# An antibody Fv against Endonuclease III from Halanaerobium, swap by swap

The target is Endonuclease III from Halanaerobium; the sequence shown may be one domain of it.

Target sequence: MKVYPNGGVYILKIKLEKAKSIEIGALGQNDFAAGYYFYAGTAQRNLEARIKRHYSSEKKLHWHIDYLLTQAELESDFVFELPSEGECFLAQTLKDNGGSMPIAGFGASDCSCSSHLIYFSLSRGKTVVEELLNNKDLAAEFDSF

Starting antibody, heavy chain then light chain, each numbered sequentially from its own first residue: VH: EVQLVESGGGLVQPKGSLKLSCAASGFKFSKHAMNWVRQAPGKGLEWVARIRSKQLFYVTYYADSVKDRFTISRDDSQSMLYLQMNNLKTEDTAMYYCVRNAFSYWGQGTSVTVSS VL: DIQMTQSPASLSASVGETVTITCRASGNVYQPRAWFQQKQGKSPQLLVYNGYNLDDGVPSRFSGSGSGTQYSLKINSLQPEDFGSYYCQHQHQNIITFGGGTKLEIK

Predicted structure:
Amino acid sequence: MKVYPNGGVYILKIKLEKAKSIEIGALGQNDFAAGYYFYAGTAQRNLEARIKRHYSSEKKLHWHIDYLLTQAELESDFVFELPSEGECFLAQTLKDNGGSMPIAGFGASDCSCSSHLIYFSLSRGKTVVEELLNNKDLAAEFDSF
Amino acid sequence: EVQLVESGGGLVQPKGSLKLSCAASGFKFSKHAMNWVRQAPGKGLEWVARIRSKQLFYVTYYADSVKDRFTISRDDSQSMLYLQMNNLKTEDTAMYYCVRNAFSYWGQGTSVTVSS
Amino acid sequence: DIQMTQSPASLSASVGETVTITCRASGNVYQPRAWFQQKQGKSPQLLVYNGYNLDDGVPSRFSGSGSGTQYSLKINSLQPEDFGSYYCQHQHQNIITFGGGTKLEIK
Repeated sequence: MKVYPNGGVYILKIKLEKAKSIEIGALGQNDFAAGYYFYAGTAQRNLEARIKRHYSSEKKLHWHIDYLLTQAELESDFVFELPSEGECFLAQTLKDNGGSMPIAGFGASDCSCSSHLIYFSLSRGKTVVEELLNNKDLAAEFDSF
Repeated sequence: EVQLVESGGGLVQPKGSLKLSCAASGFKFSKHAMNWVRQAPGKGLEWVARIRSKQLFYVTYYADSVKDRFTISRDDSQSMLYLQMNNLKTEDTAMYYCVRNAFSYWGQGTSVTVSS
Repeated sequence: DIQMTQSPASLSASVGETVTITCRASGNVYQPRAWFQQKQGKSPQLLVYNGYNLDDGVPSRFSGSGSGTQYSLKINSLQPEDFGSYYCQHQHQNIITFGGGTKLEIK
């Protein structure tokens, strides 16, 4: 049974097995390559409920991520006890380690990051976060020990 | 090679003040959160304070036992960590360690004794 | 507020024995979780981080385990250099807490 802090930031690991064109709310129709998509989000209270909502198929579509999750598999999540500023830090860390940000403005309406959705190929995305967390020095900045 | 060298410890009277320093080398100091941990003579470890990296806006956290009396700070240009200790009490007597997050690198400690 | 109970407070054992040290929390405990060794007159040293990852240079006879409110450090086949004090650590709501310690002595 996974234990969640009351608040923090998180990464959703999302698998898209086949390329698809998906309508993402106000961002409109976007082409998604097959691969892994990592979504950086934050909930500084009730984090467990937020994560469980992402896994639920019975929800009203509200956020950009909700539209993607109707078409792709939420495979797992990673949580970190960081302040809200950690959301952009995690997104940038994934980009700096080989990710790309294919959809500008995805989930980033109130910060200076260009996107909170980071793409990796199927082969690279399978293990990238786990590899980052096994790097002790990098994991220390995630408060992941 | 990562090195953390504390200084500034000594004997001080109750209600006095003392500022501890930690000189860091062998890593990119500005990229790491830093901590102070103390150990009273013959006792266990007690975390005192943390200051996050520049990228996380230097946010600070304190143990309840030192809140409002101690201030953690850093100077990234000099690779220095500080602990300003005010209104000292006898129960603050301890060895004070400078510790890099994830607690894998500890200094040798500097001794603080609060006694009249 | 989460309180930590580390047990036992002291432990006597012989070289070659297997010992287990336990930390128990009064409520839910999550990452990060760690174990430290401190020899007399020295700074603490990290043994285990993230609950089960051994730090560099730590012998494989050390292992961490557990979840939820309880986690343990196991030392298989004790060696003379393993005697000293051991501390667990966790983080909750950005506060770091160490267990009270276990003094491991040679029998």

Structures and outcomes alike are computed, not measured: each mutant is ranked by how favorable the interface looks in its predicted complex.

## Heavy-chain CDR-H3 and CDR-H2, with light-chain CDR-L1

The first mutant joins two swaps in CDR-H3, heavy-chain Asn101Leu + Ser104Arg. It ranks worse than the starting design, which stays the current lead. In the lead, the Asn101 side chain hydrogen-bonds to the backbone of target Ala140 and also touches Ala140 and Phe145, while Ser104 rests against target Lys136. The mutant's model gives no reliable placement for either new side chain. Leucine cannot make the side-chain hydrogen bond, and arginine brings positive charge towards a lysine, so both swaps plausibly hurt. Tested together, they cannot be blamed separately.

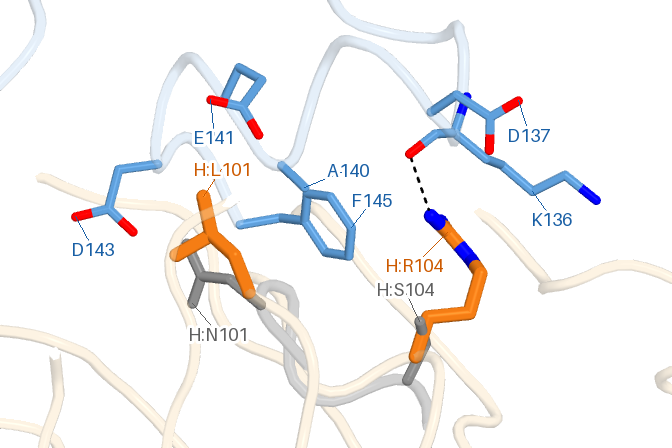
Heavy-chain Asn101Leu + Ser104Arg, with the old side chains in gray, the new ones in orange and target residues, including Lys136, Ala140 and Phe145, in blue. In every panel, a dashed line is a polar contact in that particular model; a bond that most other predictions lack is treated as absent in the text.

The next mutant pairs heavy-chain Arg50Tyr in CDR-H2 with light-chain Asn28Asp in CDR-L1. Its predicted affinity is about the same as the lead's, and neither swap is kept. Arg50 forms a salt bridge with target Asp143, and Asn28 touches target Val3; Tyr50 and Asp28 hold no lasting contact with the target. Heavy-chain Ala102 also loses its contact with Phe145. Tyrosine has no positive charge to offer Asp143, yet the ranking hardly moves. Perhaps other residues cover for the missing salt bridge, but the contacts do not settle the matter.

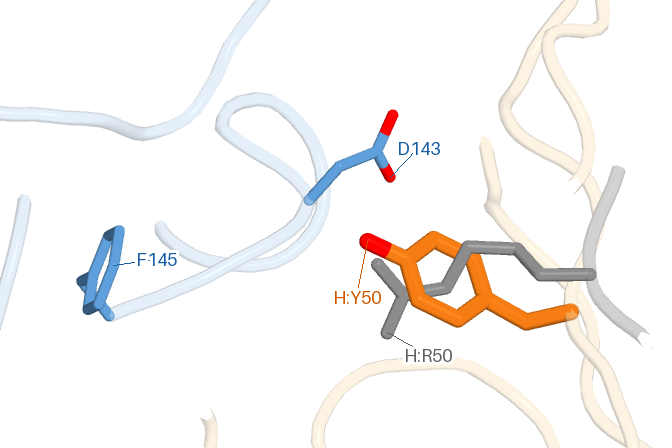
Heavy-chain Arg50Tyr, with target residues Asp143 and Phe145.

Another pair from the same two loops follows: heavy-chain Arg52Ser + light-chain Tyr30Leu. The predicted effect is strongly negative, and the lead is unchanged. Arg52 does two jobs in the lead, with its side chain hydrogen-bonding to the backbone of target Glu81 and forming a salt bridge with Asp143. Tyr30 lies against target Val3, Pro5 and Glu81. Neither replacement can be placed with confidence. Serine is short and uncharged, so it cannot restore the salt bridge, which makes the loss of Arg52 a reasonable suspect. The pair alone does not prove it.

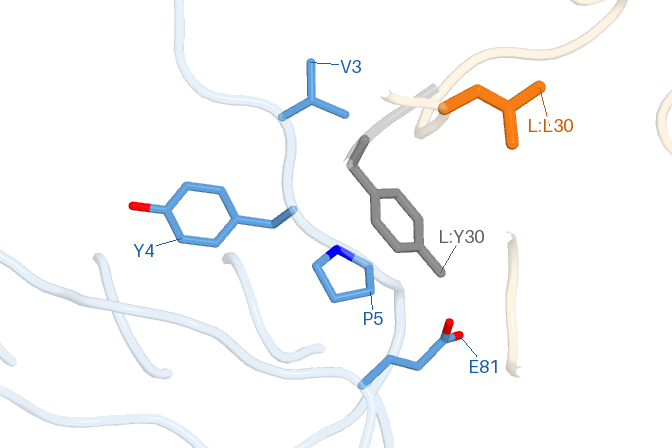
Light-chain Tyr30Leu laid onto the earlier design's pose, with target residues Val3, Tyr4, Pro5 and Glu81.

## Light-chain CDR-L3 and CDR-L1 around Glu81

Light-chain Gln91Tyr, in CDR-L3, is tested alone. It ranks level with the lead, which stays in place. Gln91 hydrogen-bonds to target Glu81 and Asp143, whereas Tyr91 only grazes Asp143. Two neighboring light-chain contacts vanish as well: Asn28 on Val3, and the hydrogen bond from the Asn94 backbone to Glu81. Losing so much without a predicted penalty suggests that these polar contacts add little to the ranking, though the model does not show what makes up for them.

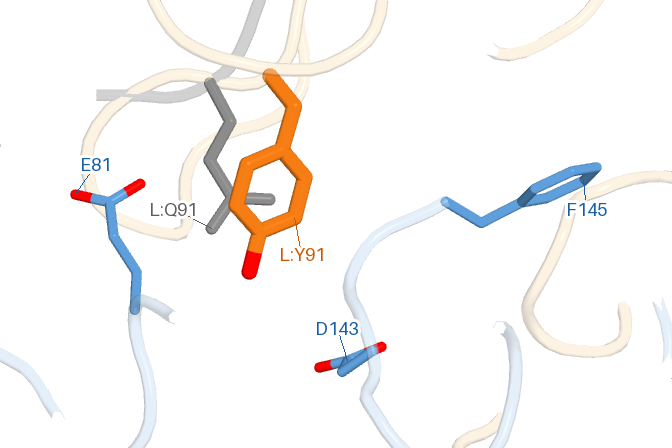
Light-chain Gln91Tyr, with target residues Glu81, Asp143 and Phe145.

Light-chain Tyr30Thr returns to CDR-L1, this time as a single swap. Predicted affinity holds steady, and Tyr30 remains in the lead. The threonine still reaches the same patch, touching target Val3, Tyr4 and Pro5 and hydrogen-bonding to Glu81. Elsewhere, heavy-chain Ser104 loses its contact with Lys136. Threonine has both a methyl and a hydroxyl group, so it can plausibly serve this mixed patch without an aromatic ring.

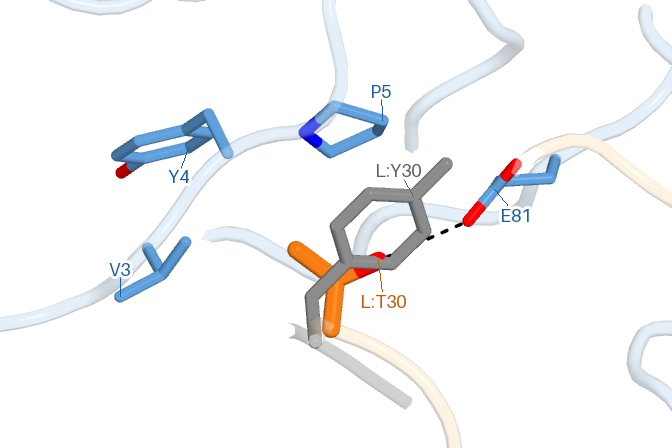
Light-chain Tyr30Thr, with target residues Val3, Tyr4, Pro5 and Glu81.

## Heavy-chain loops facing Phe89, Lys136 and Glu141

The mutant heavy-chain Leu56Arg + Ala102Ile changes CDR-H2 and CDR-H3 at once. It ranks worse, so the lead does not move. Leu56 nestles against target Leu82 and Phe89, and Ala102 sits on Ala140 and Phe145. The model places neither Arg56 nor Ile102 reliably. Arginine swaps a greasy side chain for a charged one beside Phe89, and isoleucine adds bulk where alanine is small; either change could be responsible.

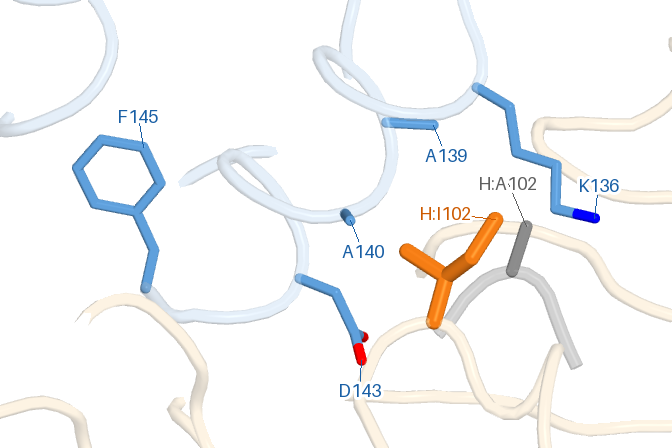
Heavy-chain Ala102Ile, with target residues Lys136, Ala139, Ala140, Asp143 and Phe145.

Heavy-chain Ala33His is a single swap in CDR-H1. Its predicted affinity is nearly identical to the lead's, and Ala33 stays. The backbone of Ala33 hydrogen-bonds to target Glu141. With histidine, only glancing contacts with Ala140, Glu141 and Asp143 remain, and the hydrogen bond from heavy-chain Ser53 to Glu141 is lost too. Histidine is larger and polar, but in this model it turns neither property into a firm contact.

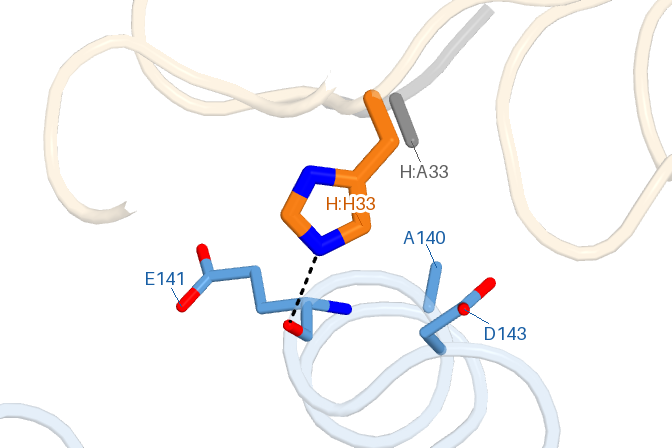
Heavy-chain Ala33His, with target residues Ala140, Glu141 and Asp143.

Heavy-chain Ser53Gly + Ser104Val combines a CDR-H2 swap with one in CDR-H3. The mutant ranks about even with the lead, and neither swap is carried forward. Ser53 hydrogen-bonds to target Glu141; Gly53, with no side chain, keeps no steady contact. Val104 still rests on Lys136, as Ser104 does. Light-chain Asn94 again loses its backbone hydrogen bond to Glu81. The Ser53 hydrogen bond therefore looks dispensable, unless valine is quietly compensating for it.

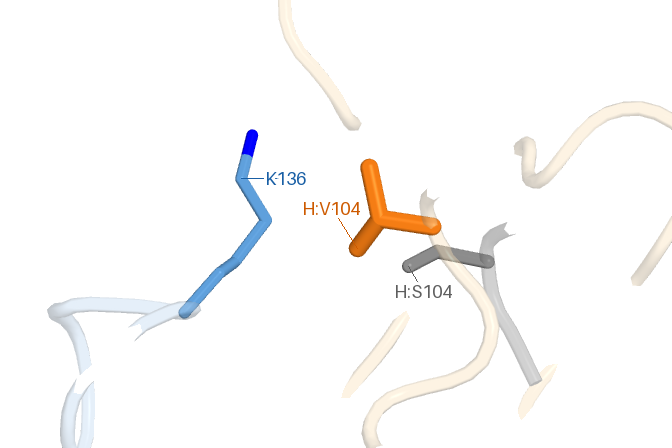
Heavy-chain Ser104Val, with target residue Lys136.

## CDR-H3 at Lys136 and CDR-L3 at Asp143

The next mutant joins heavy-chain Ser104Asp to light-chain Gln91Asn. Predicted affinity increases, and this mutant becomes the current lead. Ser104 only touches target Lys136, while Asp104 keeps that contact and adds a salt bridge, despite sitting close to the like-charged Asp137. Asn91 keeps the hydrogen bond to Asp143 but gives up the one to Glu81.

The surroundings shift too. Heavy-chain Asn101 gains a hydrogen bond to Glu141, and light-chain Gln31 gains two, to Glu81 and to the backbone of Asp143. The Asn28 contact with Val3 and the Asn94 backbone hydrogen bond to Glu81 disappear. Opposite charge at Lys136 is the likeliest source of the gain, but the swaps are not separated.

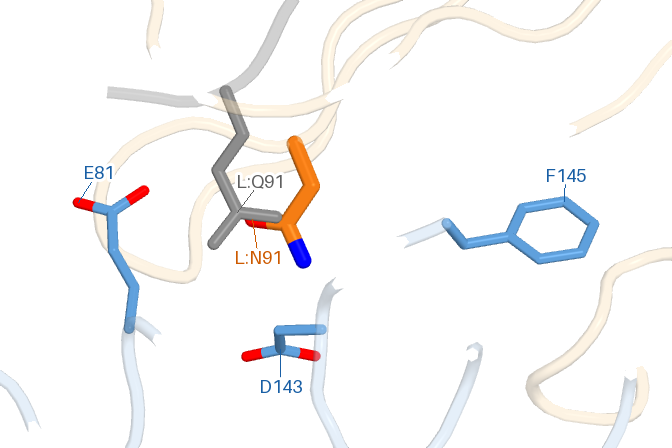
Light-chain Gln91Asn, with target residues Glu81, Asp143 and Phe145.

## CDR-H2 at Phe89, with light-chain CDR-L1 and CDR-L3

Built on the new lead, heavy-chain Leu56Asn + light-chain Pro32Leu alters CDR-H2 and CDR-L1. It ranks far worse, and the lead stands. Leu56 now touches target Phe89 alone, and Pro32 lies against Ser144 and Phe145. Neither new side chain has a trustworthy position in the model. Asparagine is polar and suits an aromatic neighbor less well than leucine does, which may explain part of the drop; the share due to Pro32Leu is unknown.

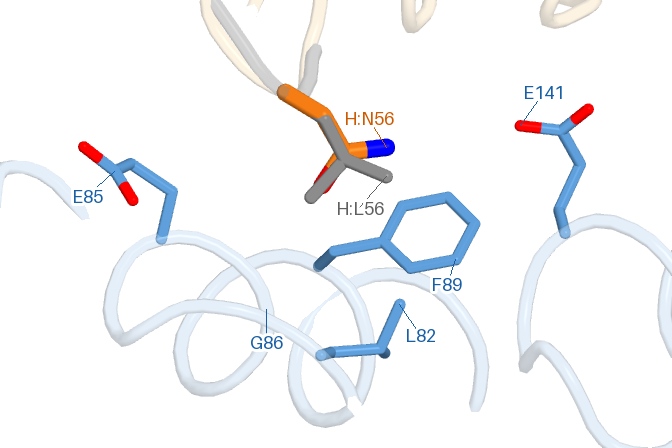
Heavy-chain Leu56Asn laid onto the earlier design's pose, with target residues Leu82, Glu85, Gly86, Phe89 and Glu141.

Heavy-chain Leu56Phe + light-chain Asn91Asp revisits CDR-H2 and CDR-L3. Again the predicted loss is large, and both swaps are dropped. Before the change, Leu56 packs against Phe89 and Asn91 hydrogen-bonds to Asp143; afterwards, neither residue is placed with confidence. Aspartate puts negative charge opposite the negative Asp143, an obvious clash of charges. Phenylalanine is still hydrophobic but bulkier, so its size may also count against it.

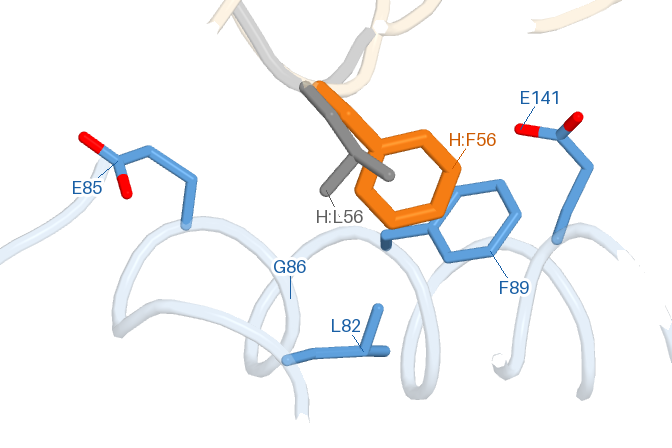
Heavy-chain Leu56Phe laid onto the earlier design's pose, with target residues Leu82, Glu85, Gly86, Phe89 and Glu141.

## CDR-H1 at Glu141 and the light chain beside Asp143 and Lys136

Heavy-chain Ala33Ser + light-chain Asn91Lys pairs a CDR-H1 swap with one in CDR-L3. The predicted effect is positive, and the mutant takes over as the current lead. Ser33 keeps the backbone hydrogen bond to target Glu141 that Ala33 makes, and its side chain adds another. Lys91 replaces the Asn91 hydrogen bond to Asp143 with a salt bridge. Both changes match polar or positive groups to acidic target residues, so both may help, in proportions the model cannot reveal.

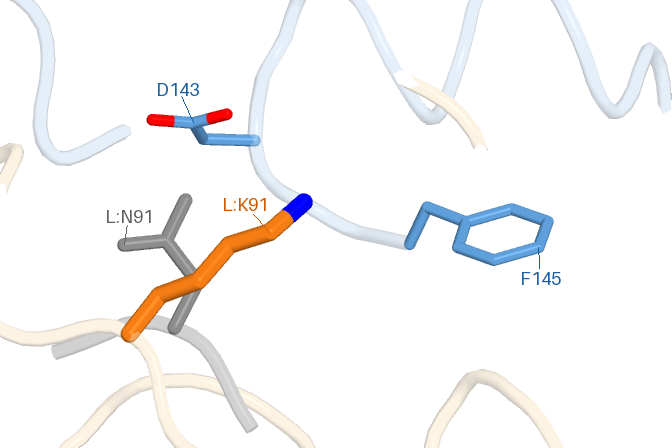
Light-chain Asn91Lys, with target residues Asp143 and Phe145.

Light-chain Tyr49Asp changes a framework residue. It ranks about the same as the lead, and Tyr49 is retained. Tyr49 rests on target Lys136 and Phe145; Asp49 instead forms a salt bridge with Lys136, while heavy-chain Asp104 loses its own. Heavy-chain Arg52 gains a hydrogen bond to the backbone of Glu141 and a salt bridge with its side chain, and heavy-chain Phe57 gains contact with Cys88. One acid seems to take over from another at Lys136, which would fit the lack of net change.

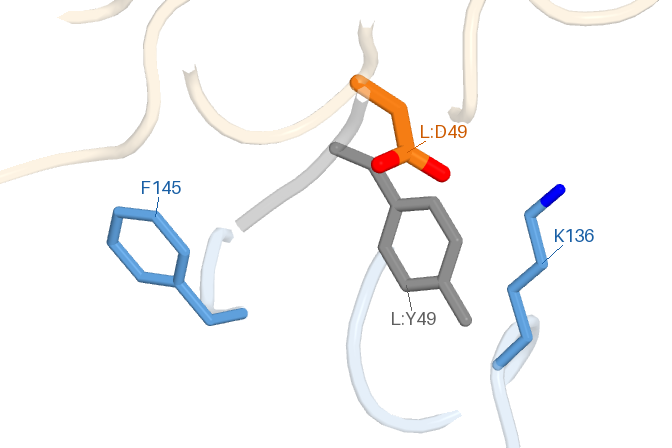
Light-chain Tyr49Asp, with target residues Lys136 and Phe145.

## CDR-H2 at Glu85 and Phe89

Heavy-chain Leu56Pro tests this CDR-H2 position by itself. Predicted affinity decreases sharply, and the lead keeps its leucine. Leu56 sits against target Phe89, whereas Pro56 touches Glu85 instead. Proline is nonpolar but smaller and more rigid, and it no longer meets the aromatic ring; losing that hydrophobic contact is the simplest explanation.

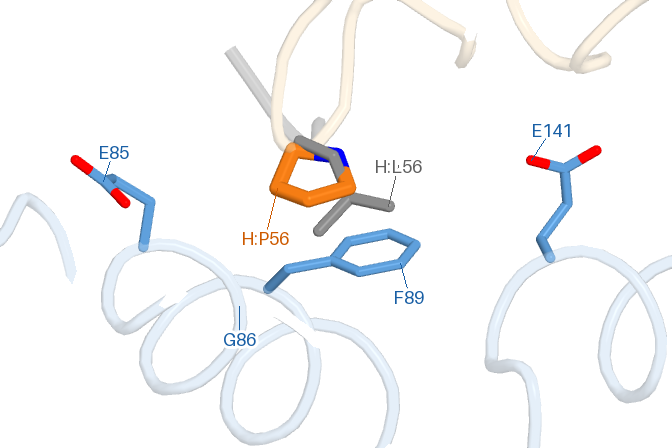
Heavy-chain Leu56Pro, with target residues Glu85, Gly86, Phe89 and Glu141.

Heavy-chain Phe57Ala changes the neighboring residue, also alone. It ranks better than the lead and replaces it. Phe57 lies against target Glu85, and the much smaller Ala57 still touches the same residue. A large aromatic ring gains little beside a charged glutamate, so trimming it may cost nothing there. Why the ranking actually rises is not visible in the contacts.

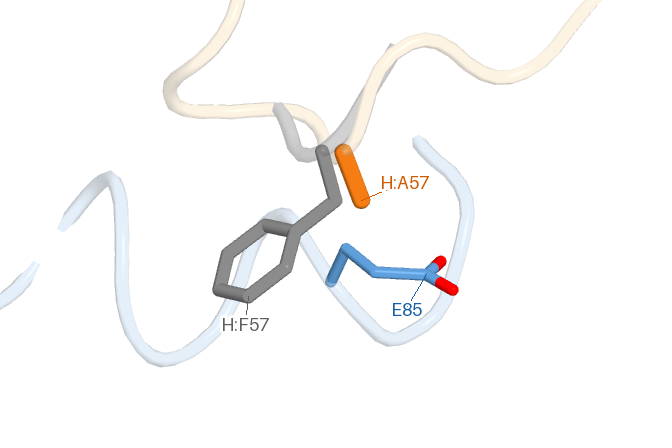
Heavy-chain Phe57Ala, with target residue Glu85.

## The final complex

The overall best design is this Phe57Ala mutant, which also carries heavy-chain Ala33Ser and Ser104Asp and light-chain Lys91 in place of the original Gln91. It ranks far better than the starting design, and its predicted interface is confident.

Final antibody, heavy chain then light chain: VH: EVQLVESGGGLVQPKGSLKLSCAASGFKFSKHSMNWVRQAPGKGLEWVARIRSKQLAYVTYYADSVKDRFTISRDDSQSMLYLQMNNLKTEDTAMYYCVRNAFDYWGQGTSVTVSS VL: DIQMTQSPASLSASVGETVTITCRASGNVYQPRAWFQQKQGKSPQLLVYNGYNLDDGVPSRFSGSGSGTQYSLKINSLQPEDFGSYYCQHKHQNIITFGGGTKLEIK

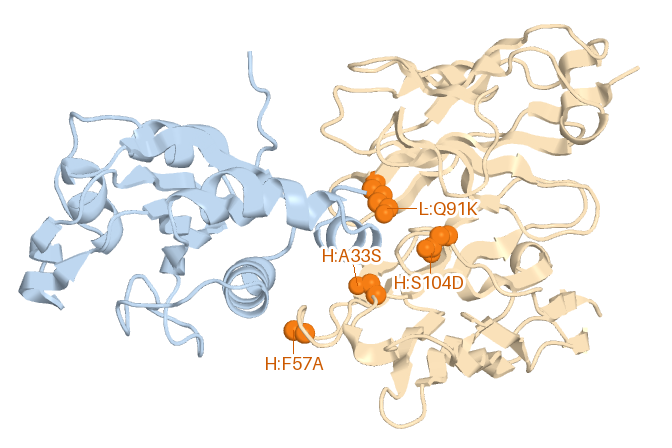
The whole final complex, with the target in pale blue, the binder in pale orange and the side chains that differ from the start as orange spheres.

## What this target wants from a binder

The predictions favor a binder that meets charge with opposite charge and keeps one greasy contact intact. The clearest single position is heavy-chain 56, where leucine sits on target Phe89. Proline alone brings a large predicted loss, and arginine, asparagine and phenylalanine all appear in mutants that rank worse, though each has a partner swap.

At heavy-chain 104, beside target Lys136, an acid is favored: aspartate arrives with a gain, valine with no change and arginine with a loss, always in company. Light-chain 91 faces Asp143, where lysine appears in a better mutant and aspartate in a far worse one. Lys91 shows no listed contact in the final model, however, so its benefit is tentative. Serine at heavy-chain 33 offers Glu141 an extra hydrogen bond, again with its credit shared, while histidine alone changes nothing.

Heavy-chain Arg52 is best kept, since it engages both Glu141 and Asp143 in the final model and its one replacement coincides with a large loss. Asn101, Ala102 and light-chain Pro32 also merit caution, although no swap there is tested alone. At heavy-chain 57, small alanine is preferred over bulky phenylalanine beside Glu85.

Other positions look more forgiving. Light-chain Tyr30 tolerates threonine and Tyr49 tolerates aspartate, each alone; heavy-chain Arg50 and Ser53 can change, in pairs, without a predicted penalty. A contact in a model is therefore not proof of importance. What the predictions advise against is like charge facing Lys136 or Asp143, and any swap that takes leucine away from Phe89.